A binder for this site on shikimate kinase from Eubacteriales faces a mixed chemical problem. Aromatic and aliphatic side chains lie among charged groups and polar loops, so it has to cover the greasy patches without stranding the charges beside them.

Target sequence: MSNGIVVFGLNGSGKSTLGRAVANALEYKFMDIEDYVFLESEIPYTKQRSREEYLRLMQNDIREHDKFVLSAVKGDFGDEISSAYRLGVFIDVPYDIRIERVEQRMISKFGDRVKFGGDMYESEVQFLDFVKTRNVLSVEMWSETLECPIIRVDGTKEILDNVKLIEKSYLDMLACKNRVEK

Starting minibinder: MKISDLLEEQIEKGKEAREELKEKGATEEDLKALTKEMESKVKQMLAVLKASEKPKEELDEMIENLNLEDYGFPDPKSFKEGIAKLLEEEQ

In silico complex, binder last:
Amino acid sequence: MSNGIVVFGLNGSGKSTLGRAVANALEYKFMDIEDYVFLESEIPYTKQRSREEYLRLMQNDIREHDKFVLSAVKGDFGDEISSAYRLGVFIDVPYDIRIERVEQRMISKFGDRVKFGGDMYESEVQFLDFVKTRNVLSVEMWSETLECPIIRVDGTKEILDNVKLIEKSYLDMLACKNRVEK
Amino acid sequence: MKISDLLEEQIEKGKEAREELKEKGATEEDLKALTKEMESKVKQMLAVLKASEKPKEELDEMIENLNLEDYGFPDPKSFKEGIAKLLEEEQ
């Protein structure tokens, strides 16, 4: 039986950074959904694997590694993957901070390409519009289908403090499960 | 334009799921926000496809691989067919 933590929240919540830190602390496989969905391309995000293909890759990694931390906006990837979630971590970040983080990350990563006149400018404008309009309702509704415990963390707190909180919650959950099974 | 027609078709196909949301306390403003999210995602996907400047065969493959299921589209196949047709008409 695989043991996974799904770290989720809207774009700009810090889910990849926090998820990677948690995975490192637990020595678990870190899985970023974007690495499964997107292929390298001259203009980023233009080349995708089909849903069937990226799900297969995720399923294979879970079978091989058994213990994982997945970062995604929501973890709605079918029953095989969802059944492996043992803890959900819902990252909350205020709207204005979340948008600012997305903007800064795109500038940091792509520089002049995402600025006016760059080859990624139009796609960046539409991506930011999508991020600004993205509704937390769909994330919350998906999270209500989870059968595992969910904790909410403040994504404006220090990464290490959030890692400690998640580790404690996860290890306590595993200790409780072991007693019940005995 | 024709994007809005495709979105209206998806909204109609997801009508029962939206009624379930209302029963769980979703407001009309919540439902409008979900529709706006779908529209903004489509605009973003189109901007990415257009920026790629790929030939038709590669563009058709990119459209086929769009992961619309993750964004609340109840009939992704029909939507992808509509998007492919829309992009052909613009060329």

In the starting design, the binder's second helix ran along target Gln126, Phe127, Phe130, Thr133 and Leu137. Its third helix and the following loop met the target stretch from Thr46 to Tyr54. Every structure and binding outcome here came from computational prediction, and none was measured. Each variant was made from the working design, the best so far, and compared with it.

## Variant 1: L21I and S40W

The L21I and S40W variant was predicted to reduce affinity sharply. Binder Leu21 had rested against target Met141, and Ser40 against Phe130 and Thr133, but the variant could not be placed reliably. Tryptophan may have been too bulky for a spot that held serine, although L21I could also have contributed.

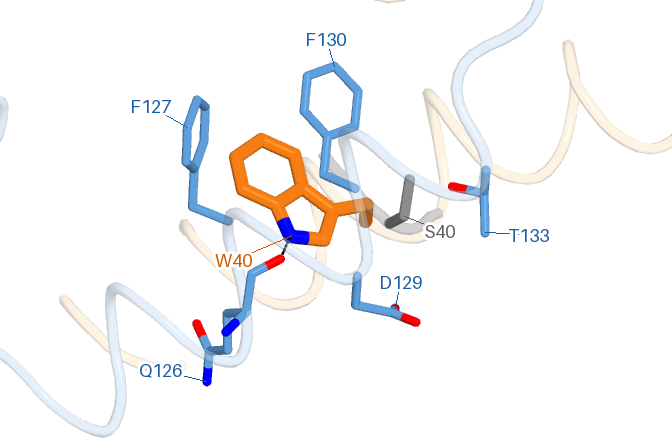
S40W beside target Phe130 and Thr133, with the old side chain in gray, the new one in orange and target residues in blue. Each close-up shows one of several predicted models, with close polar atoms joined by dashes; the discussion ignores those that don't recur across predictions.

## Variant 2: E37M and E69H

With E37M and E69H, the target was expected to be held far more weakly. Binder Glu37 had formed a salt bridge with target Arg134 and a hydrogen bond to the Asn135 backbone, while Glu69 lay against Arg51. No dependable pose emerged. Both substitutions removed a negative charge next to an arginine, so either could have been costly.

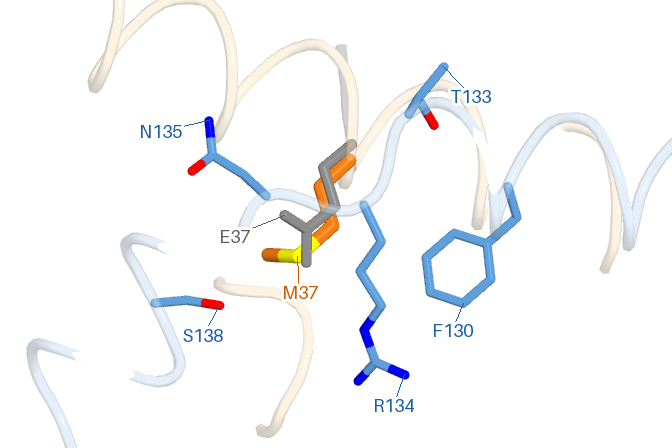
E37M near target Arg134 and Asn135, with the variant overlaid on the earlier pose.

## Variant 3: E58Q

Under E58Q, predicted binding was worse. Neither glutamate nor glutamine at this third-helix position kept a steady hold on the target. Elsewhere, binder Lys36 lost touch with target Thr133, but the contacts offered no clear explanation for the decline.

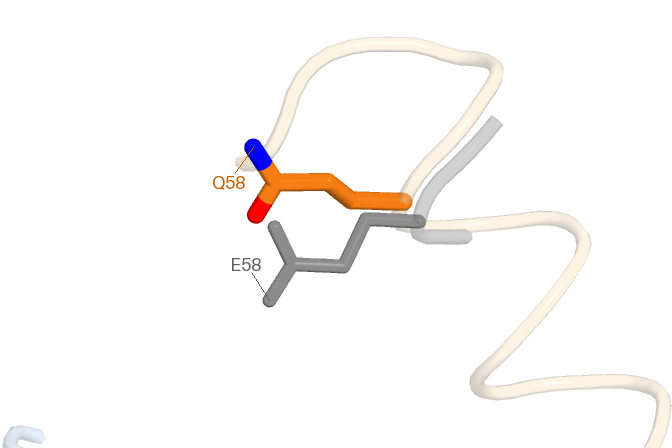
E58Q, with no target residue close enough to be drawn.

## Variant 4: S52Q and L66F

Making S52Q and L66F compromised modelled binding. In the binder's loops, Phe66 met target Gln48 more fully than leucine had, but Gln52 only grazed Ile43 and Thr46, whereas serine had sat against Thr46.

Binder Met62 also left Thr46, and Lys36 and Ala47 lost their contacts. Asp70 gained a backbone hydrogen bond with target Lys74 but approached the like-charged Asp76. The losses seemed to outweigh the gains.

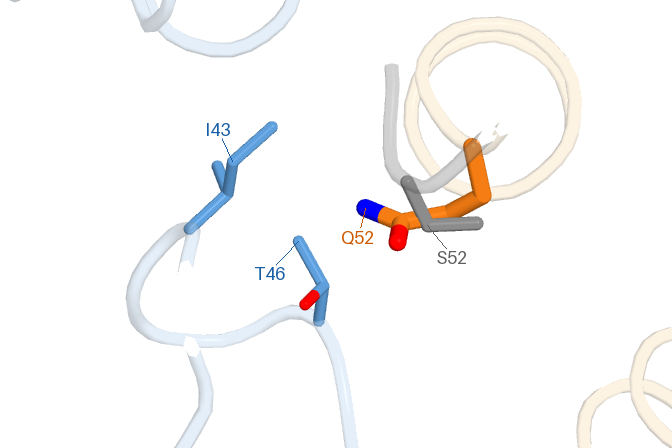
S52Q beside target Ile43 and Thr46.

## Variant 5: E37L and K43R

The E37L and K43R variant lowered predicted affinity steeply. Binder Lys43 had only brushed target Gln126, and arginine preserved its charge. Leucine, however, could supply neither Glu37's salt bridge to target Arg134 nor its side-chain hydrogen bonding. That made E37L the likelier culprit, though the pair gave no reliable pose to inspect.

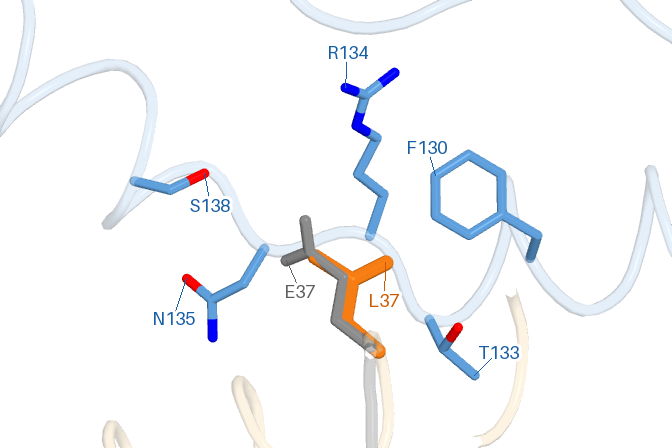
E37L near target Arg134 and Asn135, with the variant superimposed on the earlier pose.

## Variant 6: S40A and Q44H

With S40A and Q44H, the target was predicted to be held more tightly, and this became the working design. Both second-helix positions kept their target partners: Phe130 and Thr133 for Ala40, and Gln126 and Phe127 for His44. Binder Lys36 let go of Thr133.

Alanine favors helices and presents a small nonpolar face, while histidine offers a flat, polar ring to a neighboring amide and aromatic ring. Either might explain the gain.

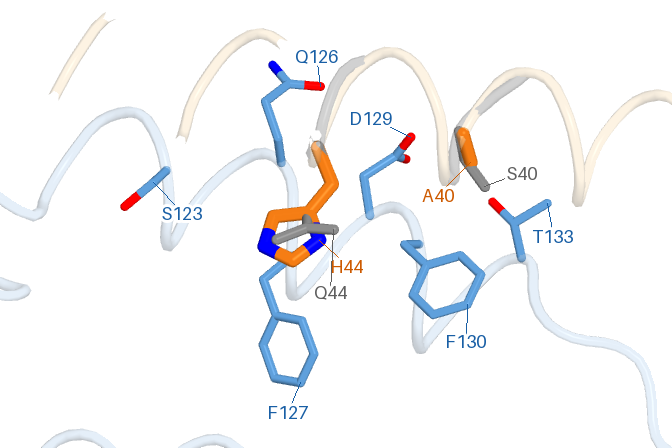
Q44H and S40A facing target Gln126, Phe127, Phe130 and Thr133.

## Variant 7: L21P and K41Q

Under L21P and K41Q, computed binding was worse. Gln41 stayed against target Phe130, as lysine had, but Pro21 did not maintain leucine's contact with Met141. Proline also lacks the backbone hydrogen that a helix relies on, so it may have disturbed the binder's first helix. The effect of K41Q could not be separated out.

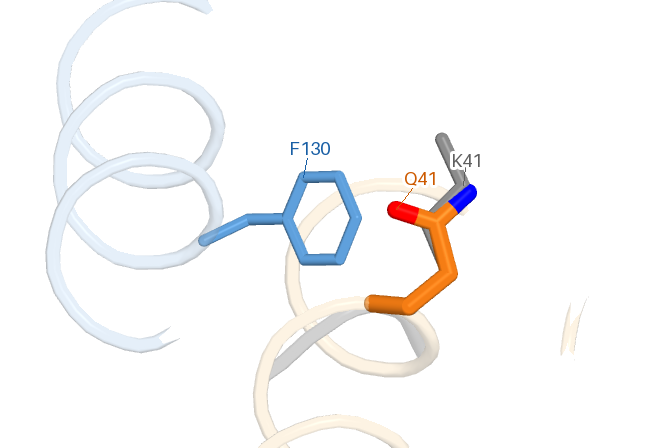
K41Q beside target Phe130.

## Variant 8: H44M

H44M severely compromised predicted binding. Methionine retained histidine's contacts with target Gln126 and Phe127 and even reached Phe130. Yet the pose shifted: binder Met62 left target Thr46, and Asn67 lost its hydrogen bond to the Arg49 backbone.

Extra hydrophobic contact was not enough. Glutamine and histidine both have polar ends, which may have helped seat this helix in a way methionine could not.

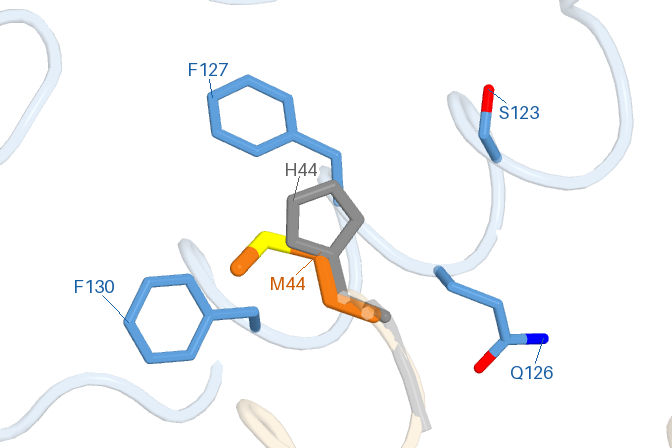
H44M among target Gln126, Phe127 and Phe130.

## Variant 9: E37I and K43S

The E37I and K43S variant was strongly affinity-reducing in the prediction, with no trustworthy pose. Serine shortened a binder side chain that had hardly met target Gln126, while isoleucine removed the charge opposite Arg134. Different nonpolar replacements for Glu37 had now fared alike, pointing toward its carboxylate, although each had come with another substitution.

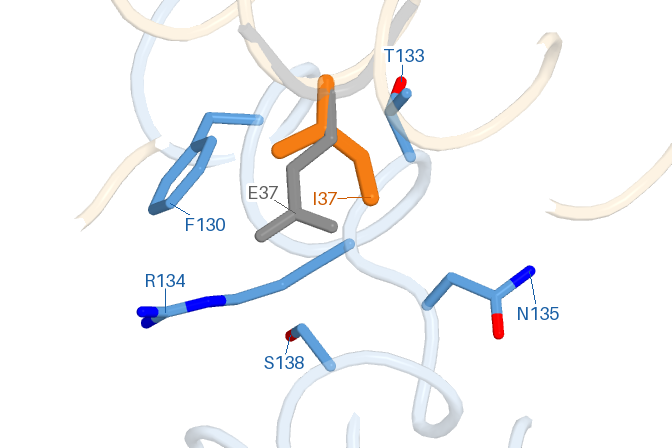
E37I near target Arg134 and Asn135, with the variant laid over the earlier pose.

## Variant 10: S52D and L66E

With S52D and L66E, the modelled hold on the target was far weaker. Binder Ser52 had lain against target Thr46, and Leu66 had skimmed Gln48. The variant's placement was too uncertain to reveal new contacts. Carboxylates are costly to strip of water, and neither of those neutral partners offered a compensating charge.

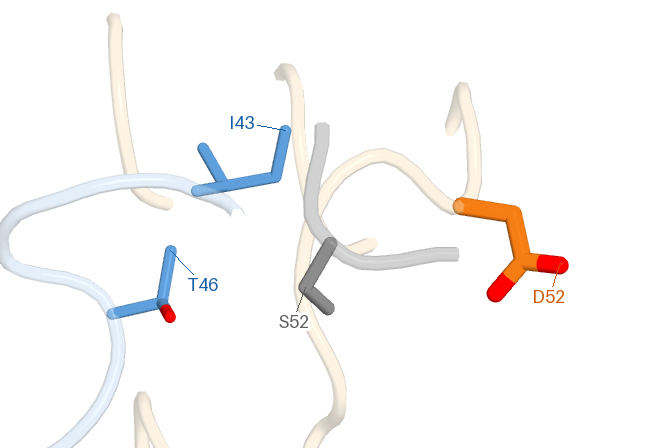
S52D near target Ile43 and Thr46, with the variant overlaid on the earlier pose.

## Variant 11: D30M

Under D30M, predicted binding was essentially unaffected, and the working design stayed as it was. Methionine rested on target Leu137 as aspartate had, while binder Leu34 lost contact with that same residue. A nonpolar side chain should suit a leucine neighbor, but here it may simply have traded one hydrophobic contact for another.

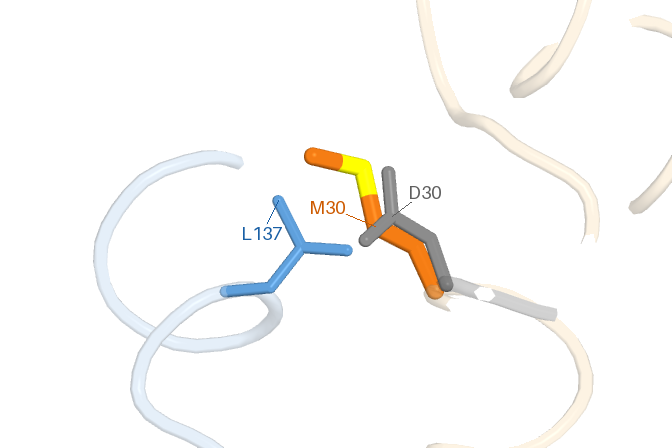
D30M beside target Leu137.

## Variant 12: L34F and M62Q

Making L34F and M62Q badly compromised computed binding and left the pose unresolved. Binder Leu34 had touched target Leu137, and Met62 had touched Thr46, in separate parts of the site. A rigid ring might have crowded the former, or a polar amide weakened the latter.

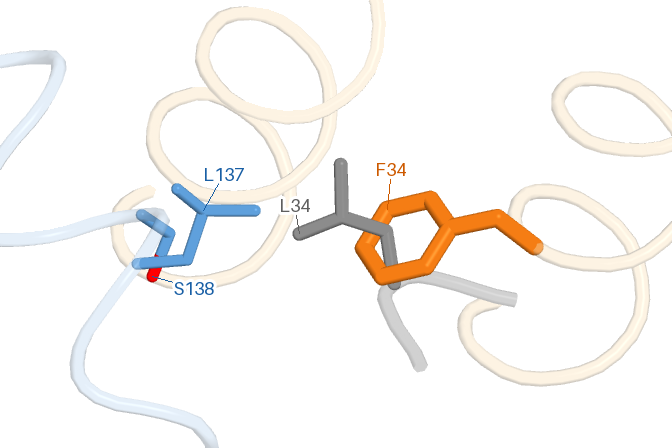
L34F near target Leu137 and Ser138, with the variant superimposed on the earlier pose.

## Variant 13: D30L and A51Q

The D30L and A51Q variant was predicted to enhance affinity and became the working design. Leu30 kept aspartate's contact with target Leu137 and added Met141, though binder Leu34 again left Leu137.

At the other end of the second helix, Ala51 had scarcely reached target Ile43 and Asp119. The longer glutamine lay against Met120 and hydrogen-bonded to Ser123 and the Asp119 backbone. Both substitutions matched their surroundings chemically, so neither could take sole credit.

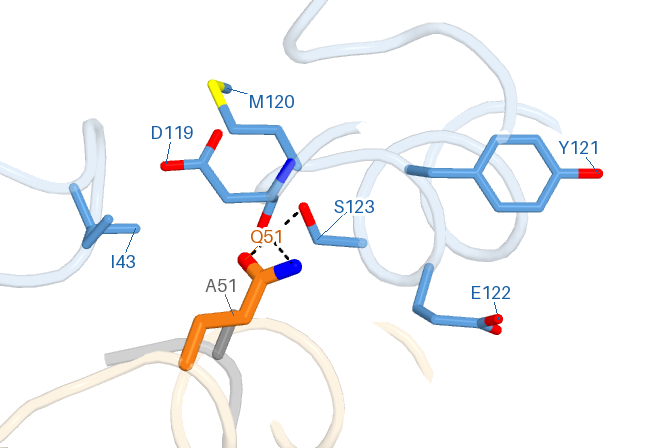
A51Q near target Asp119, Met120 and Ser123.

## Variant 14: E37K

With E37K, the target was expected to be held much more weakly. Binder Glu37 had lain against target Phe130 and formed a salt bridge with Arg134. The variant adopted a different pose, with Lys37 against target Glu147, Cys148 and Pro149 and hydrogen-bonded to the Leu146 backbone.

Turning attraction to Arg134 into repulsion plausibly drove the move. This single substitution supported what the nonpolar replacements had suggested: the position favored a negative charge.

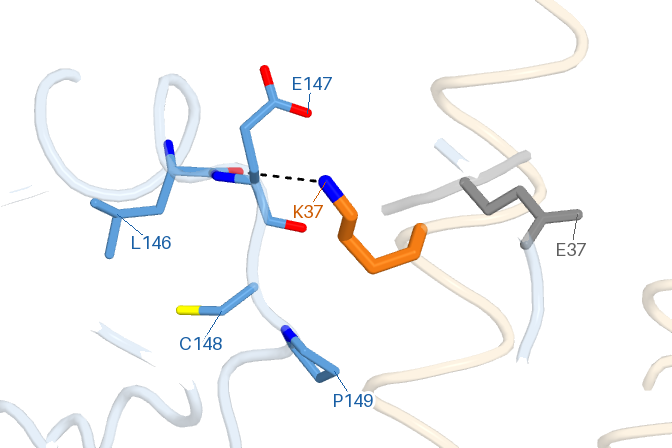
E37K near target Leu146, Glu147, Cys148 and Pro149, with the old binder laid onto the new pose.

## Variant 15: E58Q

Under E58Q, predicted binding was better, and the substitution was kept. Binder Glu58 had only grazed target Lys47, but glutamine settled against Thr46 and Lys47 and hydrogen-bonded to the Gln48 backbone. Binder Leu30, Lys43 and Gln51 gained contacts with target Asn135, Gln126 and Ile43, respectively. Meanwhile, Ala47 left Gln126, and Gln51 lost its bond to Ser123.

The same substitution had lowered predicted binding in the starting design, where position 58 had no steady partner. The intervening changes may have brought it close enough to use an amide, which can donate hydrogen bonds as a carboxylate cannot.

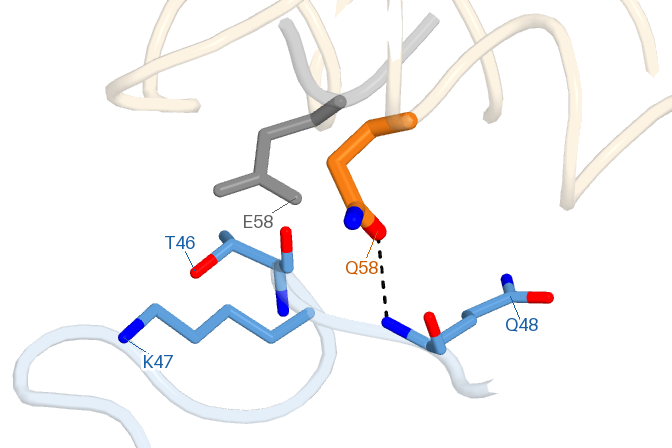
E58Q beside target Thr46, Lys47 and Gln48.

## What the predictions favor

The best design carried D30L, S40A, Q44H, A51Q and E58Q. Its predicted binding was far better than the starting design's, with a confidently modelled interface.

Final sequence: MKISDLLEEQIEKGKEAREELKEKGATEELLKALTKEMEAKVKHMLAVLKQSEKPKEQLDEMIENLNLEDYGFPDPKSFKEGIAKLLEEEQ

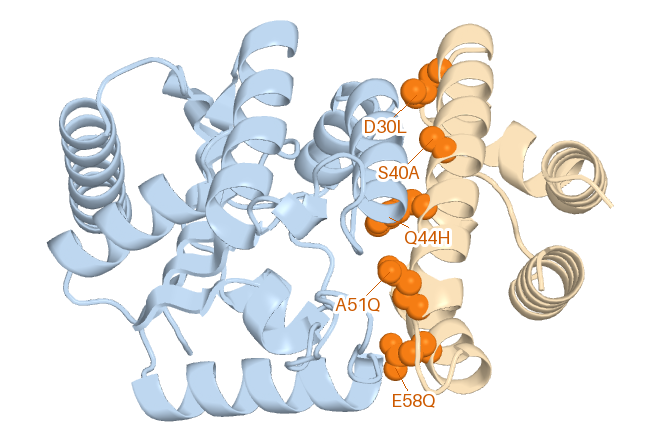
The final complex, with the target in pale blue, the binder in pale orange and side chains that differ from the start as orange spheres.

The binder's second helix carried much of the interface. The predictions favored glutamate at position 37, near target Arg134, although the final model showed contact with Phe130 and Arg134 and a bond to the Asn135 backbone rather than a salt bridge. They also favored a small residue at 40 against target Phe130 and Thr133, together with a polar ring at 44 against Gln126 and Phe127.

Toward the edges, they favored leucine at binder position 30 beside target Leu137, paired with glutamine at 51 reaching the Asp119 backbone. Glutamine at 58 helped only in the later design, where it reached the target's Thr46–Gln48 loop.

The clearest things to avoid were lysine at binder position 37 and methionine at 44. Paired substitutions also cautioned against nonpolar residues at 37, bulk at 34 or 40, proline at 21, glutamine at 62, and acidic or larger residues at 52 and 66. Overall, the predictions favored modest nonpolar side chains on the greasy patches, with charges and hydrogen-bonding groups placed where a partner was within reach.